# Substitutions in a minibinder against a Sphingomonas cell wall hydrolase

Target, a cell wall hydrolase from Sphingomonas: MLAAVTAPLLAVDVNTLQNRDQDFSTAGQANGSPIAPQADSDTALQTPQTLEDMVAAHVAATTGDEQGDCLASSVYYESKGEPLNGQLAVAQTIMNRTTSGRFPETVCGVVKQPGQFSFLKGGSIPEPSHANNAWQRAVAIATIARQGLWKQIAPAALFFHARRVSPGWGKVKVASLGNHIFFR

Starting binder: MEKEIIKDYQEFIREYYKEKKSKKILSKEELKKFVKKLAKKYGLTEKEVLQVLFDNYLGSAIEKFQEVKND

Predicted complex (target, then binder):
């Protein structure tokens, strides 16, 4: 009975700006201005229904925050060719490490563990082009993971490897997504 | 001892890349030499040292450790 559905859509409309290509010459279609007297109660119907739609709503040049950008970098370099649910699982696995008590307690701490990611070999993170679609999707994935906007894809995962590798773990497999297998 | 092995590995990585100037990419052979050194230091097998690394890393790092294990 209580109408508490306040979509955080207003908070996420940062600089993504729905700057779709402006190729429509439809400036005259705005004549339908009087038609939308009923749209005010339907805003909640625009909530994304798929992970793809959720990612599209959160693409951006950065997360706006150092910890989020560390997470986005790990997603980009480890999983940019994977399906989106696999990318989210990578992000969530890194987040799970920060709260496990077994690894560094910050995202950047986990990401910057020496020997974990080769892109940090000189202490610098190479800057991908901000127009790169895979980078923008990694930014969206990091935002979604950190804000808890999607369910855990690989619950409690702390480890993953490519499916072609056999490290001989006695760990519990919790998901297989794209080319990765996830373990707790 | 697991924490000590991880600390030693991380120091090795930091020192390796501190002087590397990108010309000294850590090779399989160099990592294997380091694993052998740690095994001797701690009275362990190379496989046991590698297992500590497997148990503390993820993703593409695991592939590198597997290459050393496989020779």
């Amino acid at each position: 009975m209580l109408a508490a559905v306040t979509a955080p859509l207003l908070a996420v409309d940062v600089n993504t700006l729905q700057n779709r290509d402006q190729d429509f010459s439809t400036a005259g279609q705005a004549n339908g201005s009087p038609i939308a007297p009923q749209a005010d109660s339907d805003t909640a119907l625009q909530t994304p229904q798929t992970l793809e739609d959720m990612v599209a709503a959160h693409v951006a040049a950065t997360t706006g925050d150092e910890q989020g950008d560390c997470l986005a970098s790990s997603v980009y370099y480890e999983s940019k060719g994977e399906p989106l649910n696999g990318q989210l699982a990578v992000a969530q696995t890194i987040m799970n490490r920060t709260t496990s008590g077994r690894f560094p307690e910050t995202v950047c701490g986990v990401v910057k563990q020496p020997g974990q990611f080769s892109f940090l070999k000189g202490g610098s993170i190479p800057e991908p082009s901000h127009a790169n679609n895979a980078w923008q999707r990694a930014v969206a994935i990091a935002t979604i993971a950190r804000q808890g906007l999607w369910k855990q894809i690989a619950p409690a995962a702390l480890f993953f490897h490519a499916r072609r590798v056999s490290p001989g773990w006695g760990k519990v497999k919790v998901a297989s997504l794209g080319n990765h297998i996830f373990f707790r | 001892m697991e924490k000590e092995i991880i600390k030693d590995y991380q120091e090795f990585i930091r020192e390796y890349y501190k002087e590397k100037k990108s010309k000294k990419i850590l090779s399989k052979e160099e990592l294997k030499k380091f694993v052998k050194k740690l095994a001797k230091k701690y009275g362990l097998t190379e496989k046991e040292v590698l297992q500590v690394l497997f148990d503390n890393y993820l993703g593409s790092a695991i592939e590198k450790f597997q290459e050393v294990k496989n020779d």

All structures and binding changes here were computed by a model that scores predicted interfaces, and none was measured.

## The loop before helix 4 and its neighbors

L58M strengthened predicted binding and was carried forward. In the binder loop before helix 4, leucine had rested against the target's R97, Q116, F117, F159 and F160. Methionine kept R97, F159, F160 and the backbone hydrogen bond to Q116, and reached T93 while giving up the Q116 and F117 packing. Its longer, unbranched chain may extend further into this largely nonpolar pocket. Nearby, binder S60 gained a hydrogen bond to the backbone of target S118, while binder D55 traded its salt bridge with target K171 for a backbone hydrogen bond.

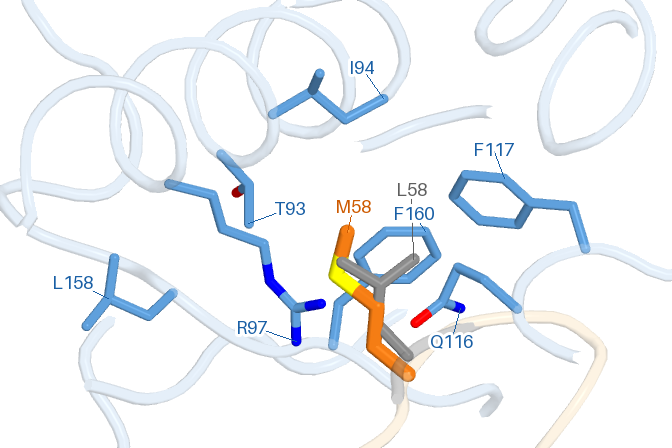
L58M is shown with the old side chain in gray, the new one in orange, and target residues including T93, R97, F117 and F160 in blue. Dashes in these pictures mark polar contacts in a single prediction; the text goes by what most predictions agree on, which may be fewer bonds.

R14N+I62Y scored about level with the best design so far and was not kept. In binder helix 1, asparagine touched target P114 as arginine had. In helix 4, tyrosine retained the isoleucine's contacts with target H161, V165 and W169 but lost P167. Both positions seemed to have some latitude, although opposing effects could have cancelled.

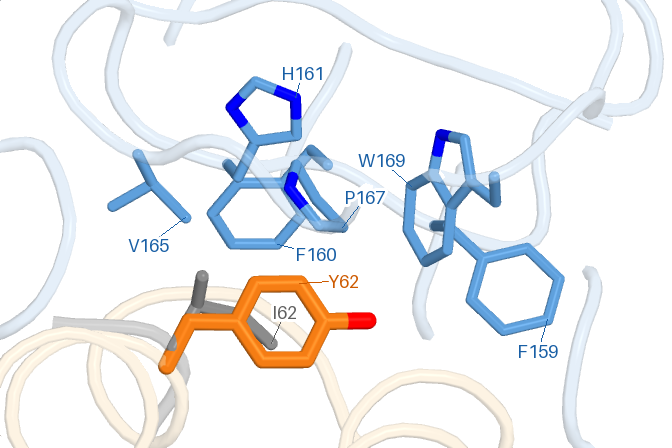
I62Y is shown with target H161, V165, P167 and W169.

## Helix 1 and the start of helix 4

With Y9Q+I13S, predicted binding was far weaker. Binder Y9 had lain against target G115, and I13 against P114 and G115. The model could not place this variant reliably, so its new contacts were unknown. A proline and a glycine offer a shallow surface that large nonpolar groups can cover, and smaller polar replacements probably left it exposed.

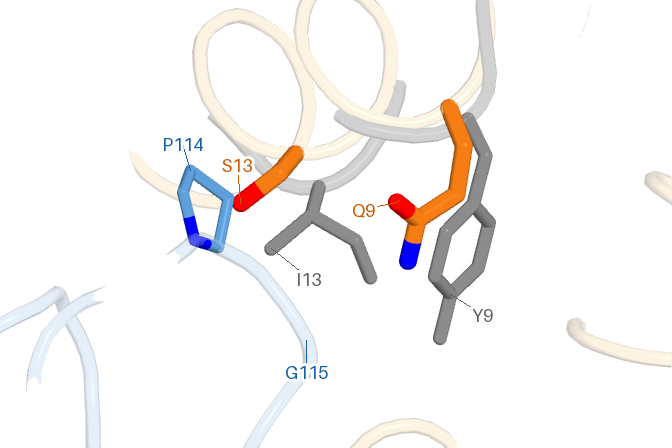
Y9Q+I13S is shown by target P114 and G115, with the variant laid onto the earlier design's pose.

Y9E+Q10E ranked far worse than the best design so far. The original helix 1 residues had touched target G115 and P114, respectively, and again no trustworthy complex emerged. Burying carboxylates beside an uncharged loop is costly, which could explain the result, but this pair did not separate the added charge from the loss of the ring.

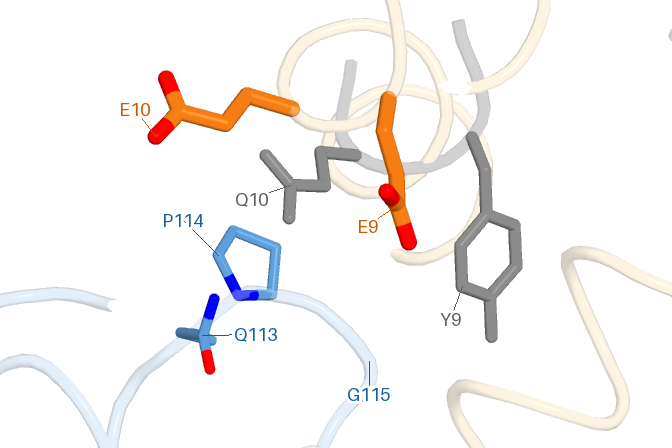
Y9E+Q10E is shown near target Q113, P114 and G115, with the variant overlaid on the earlier design's pose.

The Y17F+S60T variant scored far below the best design so far. Binder Y17 had contacted target G122, while S60, at the start of helix 4, had hydrogen-bonded to target E78 and S118. The variant's placement was too uncertain to read. Threonine keeps a hydroxyl, but its extra methyl may have crowded this polar site; the loss of the tyrosine hydroxyl could also have mattered.

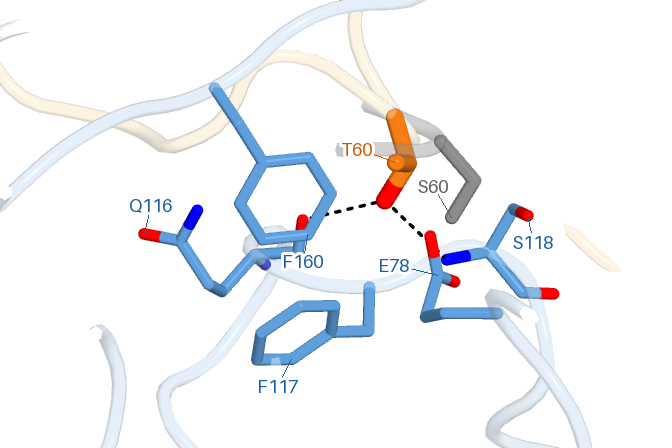
S60T is shown with target E78, Q116, F117, S118 and F160.

R14H+S60G also gave far weaker predicted binding. Binder R14 had leaned on target P114, and no dependable pose showed what histidine did there. Glycine removed the hydroxyl that S60 offered to target E78 and S118, and it tends to loosen helices. Since position 14 had changed earlier without a net penalty, S60G was the likelier cause, though it was never tested alone.

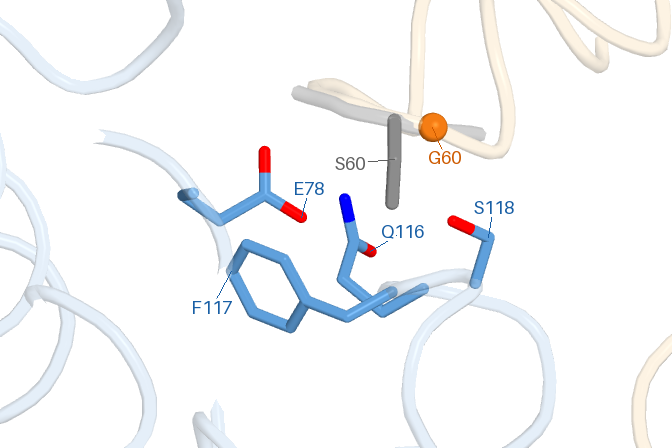
S60G is shown with target E78, Q116, F117 and S118.

## Around the target's Q113–G123 loop and W169

K23F+Y57F ranked better and became the best design so far. In the binder loop after helix 1, lysine had only grazed target K121, whereas phenylalanine settled against G115, F117 and S118. At binder position 57, the ring stayed on target G115 and Q116 but lost its hydrogen bond to the P114 backbone. Binder Y9 and Y17 both gained hydrogen bonds to the backbone of target G115. Fuller coverage of this target loop plausibly helped, but neither substitution could be credited separately.

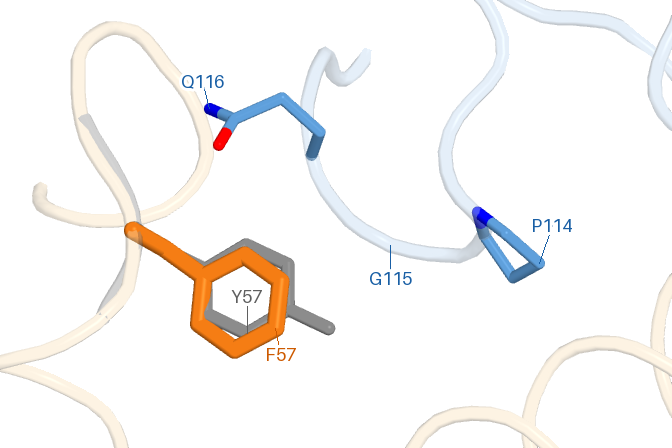
Y57F is shown beside target P114, G115 and Q116.

Predicted binding was weaker for F54M+D71E. In binder helix 3, methionine preserved the phenylalanine's contact with target P167 and its backbone hydrogen bond to W169. The binder's terminal position 71 made no lasting contact with either side chain. Further away, binder Y17 and K21 lost hydrogen bonds to target G115 and G122. A flat ring may sit against proline better than a flexible chain, though the local contacts showed no such difference.

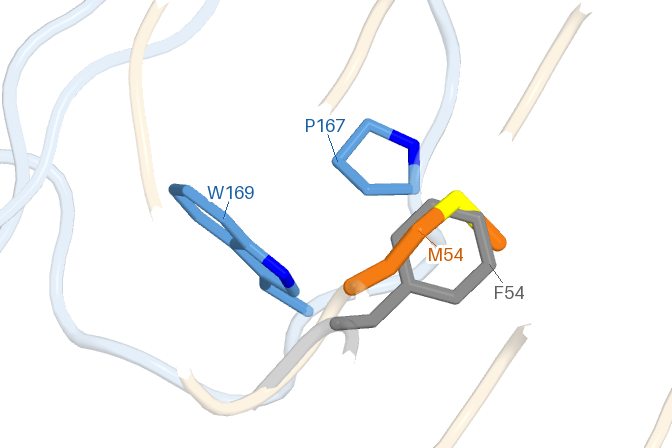
F54M is shown with target P167 and W169.

Q10E on its own ranked far worse. The glutamate in binder helix 1 still touched target P114 and even added a hydrogen bond to Q113. However, binder K21 lost its backbone hydrogen bond to target G122, and binder F23 and S60 lost packing with target F117 and S118. The new bond probably did not repay the cost of placing a charge against this loop, a reading that also fits Y9E+Q10E.

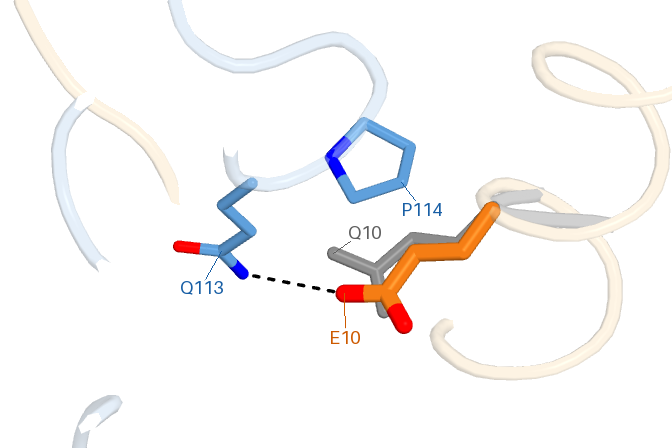
Q10E is shown beside target Q113 and P114.

F23L+A61L fell far below the best design so far. Leucine at binder position 23 kept only target S118, losing the ring's contacts with G115 and F117. In helix 4, alanine had sat against target Q116, but the larger leucine met G115 and S118 instead. Binder Y17 also lost its hydrogen bond to target G115. The pair may have removed useful bulk in one place and added it where there was little room.

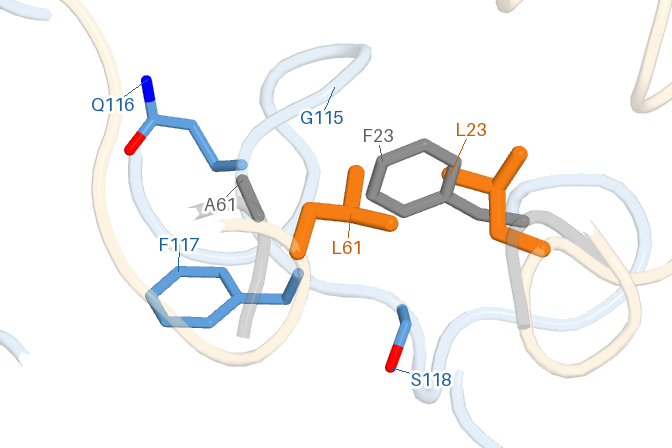
F23L+A61L is shown with target G115, Q116, F117 and S118.

A61S made predicted binding far weaker. Binder A61 had fitted against target Q116, yet the serine merely brushed R146, elsewhere on the target, suggesting that the modelled binder had moved. Serine is more polar than alanine and less favorable in a helix. Together with the leucine variant, this pointed to a preference for a small nonpolar side chain.

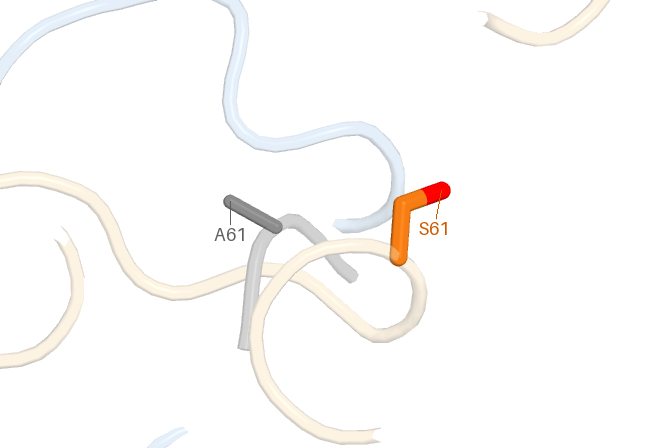
A61S is shown with the old binder laid onto the new pose, where no target residue is close enough to be drawn.

## Helices 3 and 4 and the binder's loops

V52I+I62L scored above the best design so far and replaced it. Position 52 in binder helix 3 had no persistent target contact before or after. Leucine at binder position 62 retained target H161, V165 and W169 but lost P167, and binder F23 lost target F117. These contacts did not explain the gain. Leucine suits helices better than isoleucine, and position 52 might have affected the binder's own packing, but neither idea was tested separately.

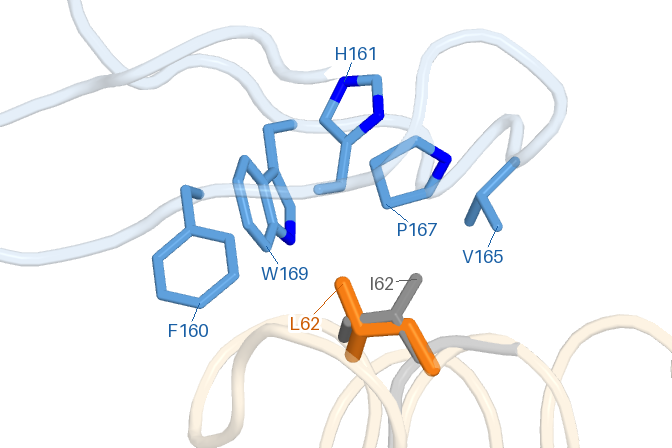
I62L is shown with target H161, V165, P167 and W169.

For S22P+F57V, predicted binding was far weaker. Binder S22 had hydrogen-bonded to the backbone of target L120 and touched K121, while binder F57 had covered target G115 and Q116. The model found no convincing arrangement for the variant. Proline lacks a hydrogen bond donor and constrains a loop, and valine is much shorter than phenylalanine, so either could have undone the fit.

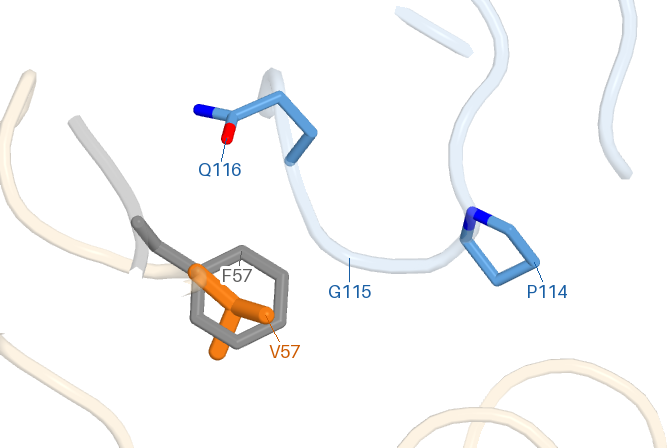
F57V is shown by target P114, G115 and Q116, with the variant placed on the earlier design's pose.

F23V+F54M ranked worse. Binder F23 had touched target G115 and S118, whereas valine made no consistent contact. Methionine at binder position 54 again kept target P167 and the backbone hydrogen bond to W169, while binder Y9 and K21 lost hydrogen bonds to target G115 and G122. Valine was probably too short to reach the loop, but F54M had already appeared in a lower-ranked variant and may have contributed.

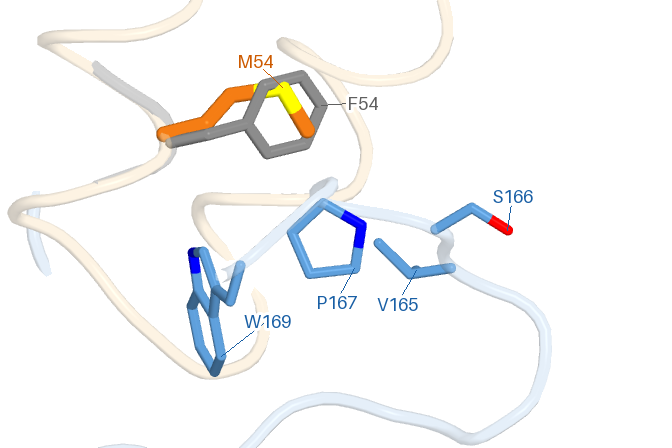
F54M is shown with target V165, S166, P167 and W169.

R14Q+F57M scored far below the best design so far. Glutamine at binder position 14 still met target P114. Methionine at binder position 57 kept target Q116 but no longer covered G115, and binder Q10 and S22 lost hydrogen bonds to the backbones of target P114 and L120. As with the valine variant, the result suggested that a ring matters at position 57, although R14Q could not be ruled out.

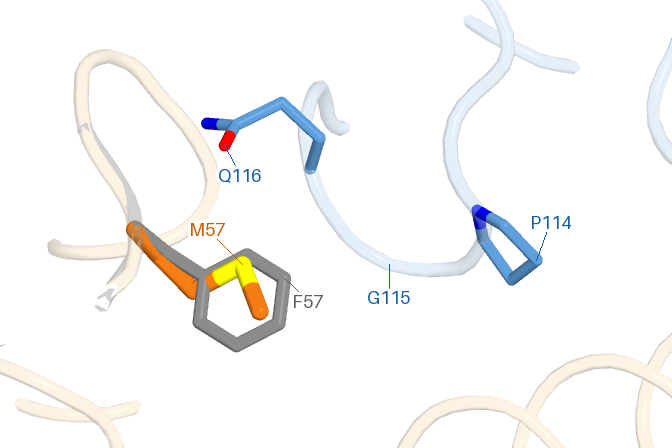
F57M is shown beside target P114, G115 and Q116.

M58I left predicted binding far weaker. By then, binder M58 touched target T93, R97, F117, F159 and F160; isoleucine lost T93 but kept the rest, along with the backbone hydrogen bond to Q116. The hydrogen bonds from binder Q10 and S22 disappeared here too. Like the original leucine, isoleucine is shorter than methionine, and its branch next to the backbone may also have hindered the loop's seating.

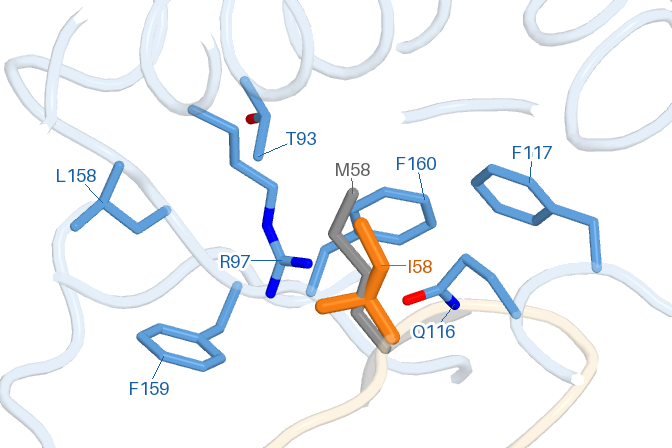
M58I is shown among target T93, R97, Q116, F117, F159 and F160.

I13R+L62F ranked far worse. Arginine in binder helix 1 still lay against target P114 and G115, but binder Y9, Q10 and K21 lost hydrogen bonds to that target loop. Phenylalanine at binder position 62 kept the leucine's contacts and added target P167. Because tyrosine had been accommodated there earlier, the charge at position 13 was the more plausible culprit, though the pair left this unresolved.

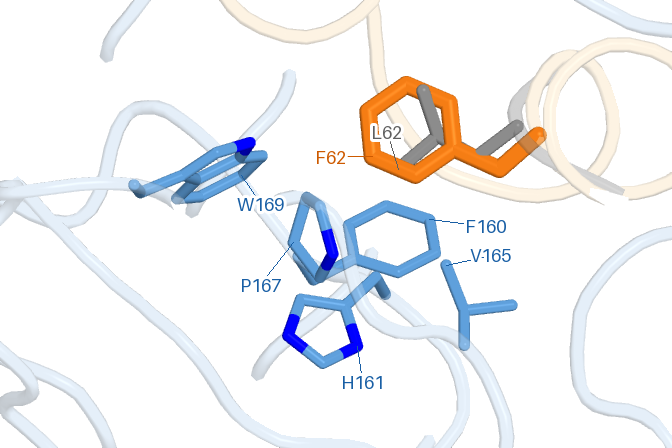
L62F is shown with target F160, H161, V165, P167 and W169.

## What the predictions favor at this site

The best design overall carried K23F+V52I+Y57F+L58M+I62L. It ranked far better than the starting binder, and its interface was predicted with confidence.

Final binder: MEKEIIKDYQEFIREYYKEKKSFKILSKEELKKFVKKLAKKYGLTEKEVLQILFDNFMGSALEKFQEVKND

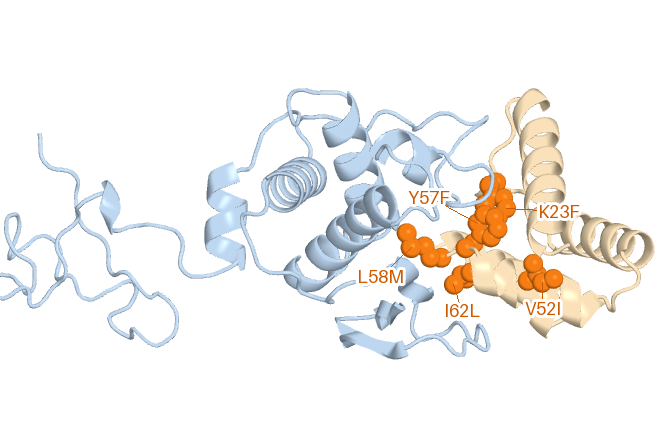
The final complex is shown with the target in pale blue, the binder in pale orange, and side chains that differ from the start as orange spheres.

The predictions favored a long, unbranched nonpolar side chain at binder position 58, where methionine outranked leucine and isoleucine in the pocket lined by target T93, R97, F117, F159 and F160. Next to it, binder G59 paired with the backbone of target F160, and S60 offered a small hydroxyl-bearing side chain to target E78 and S118. Position 61 did best as alanine against target Q116.

The target's Q113–G123 loop appeared to want nonpolar cover with neutral hydrogen bond partners for its backbone. Binder Y9, I13, Y17, F23 and F57 supplied the cover, and Y9, Q10, K21 and S22 the bonds. Toward target P167 and W169, the predictions leaned to a ring at binder position 54 and a sizeable hydrophobic residue such as leucine at 62. Most of these preferences rested on paired substitutions and so remained tentative.

The clearest things to avoid, each tested alone, were glutamate at binder position 10, isoleucine at 58 and serine at 61. Paired variants also argued against charged or small polar residues at 9 and 13, replacing S60, and giving up the rings at 23, 54 and 57.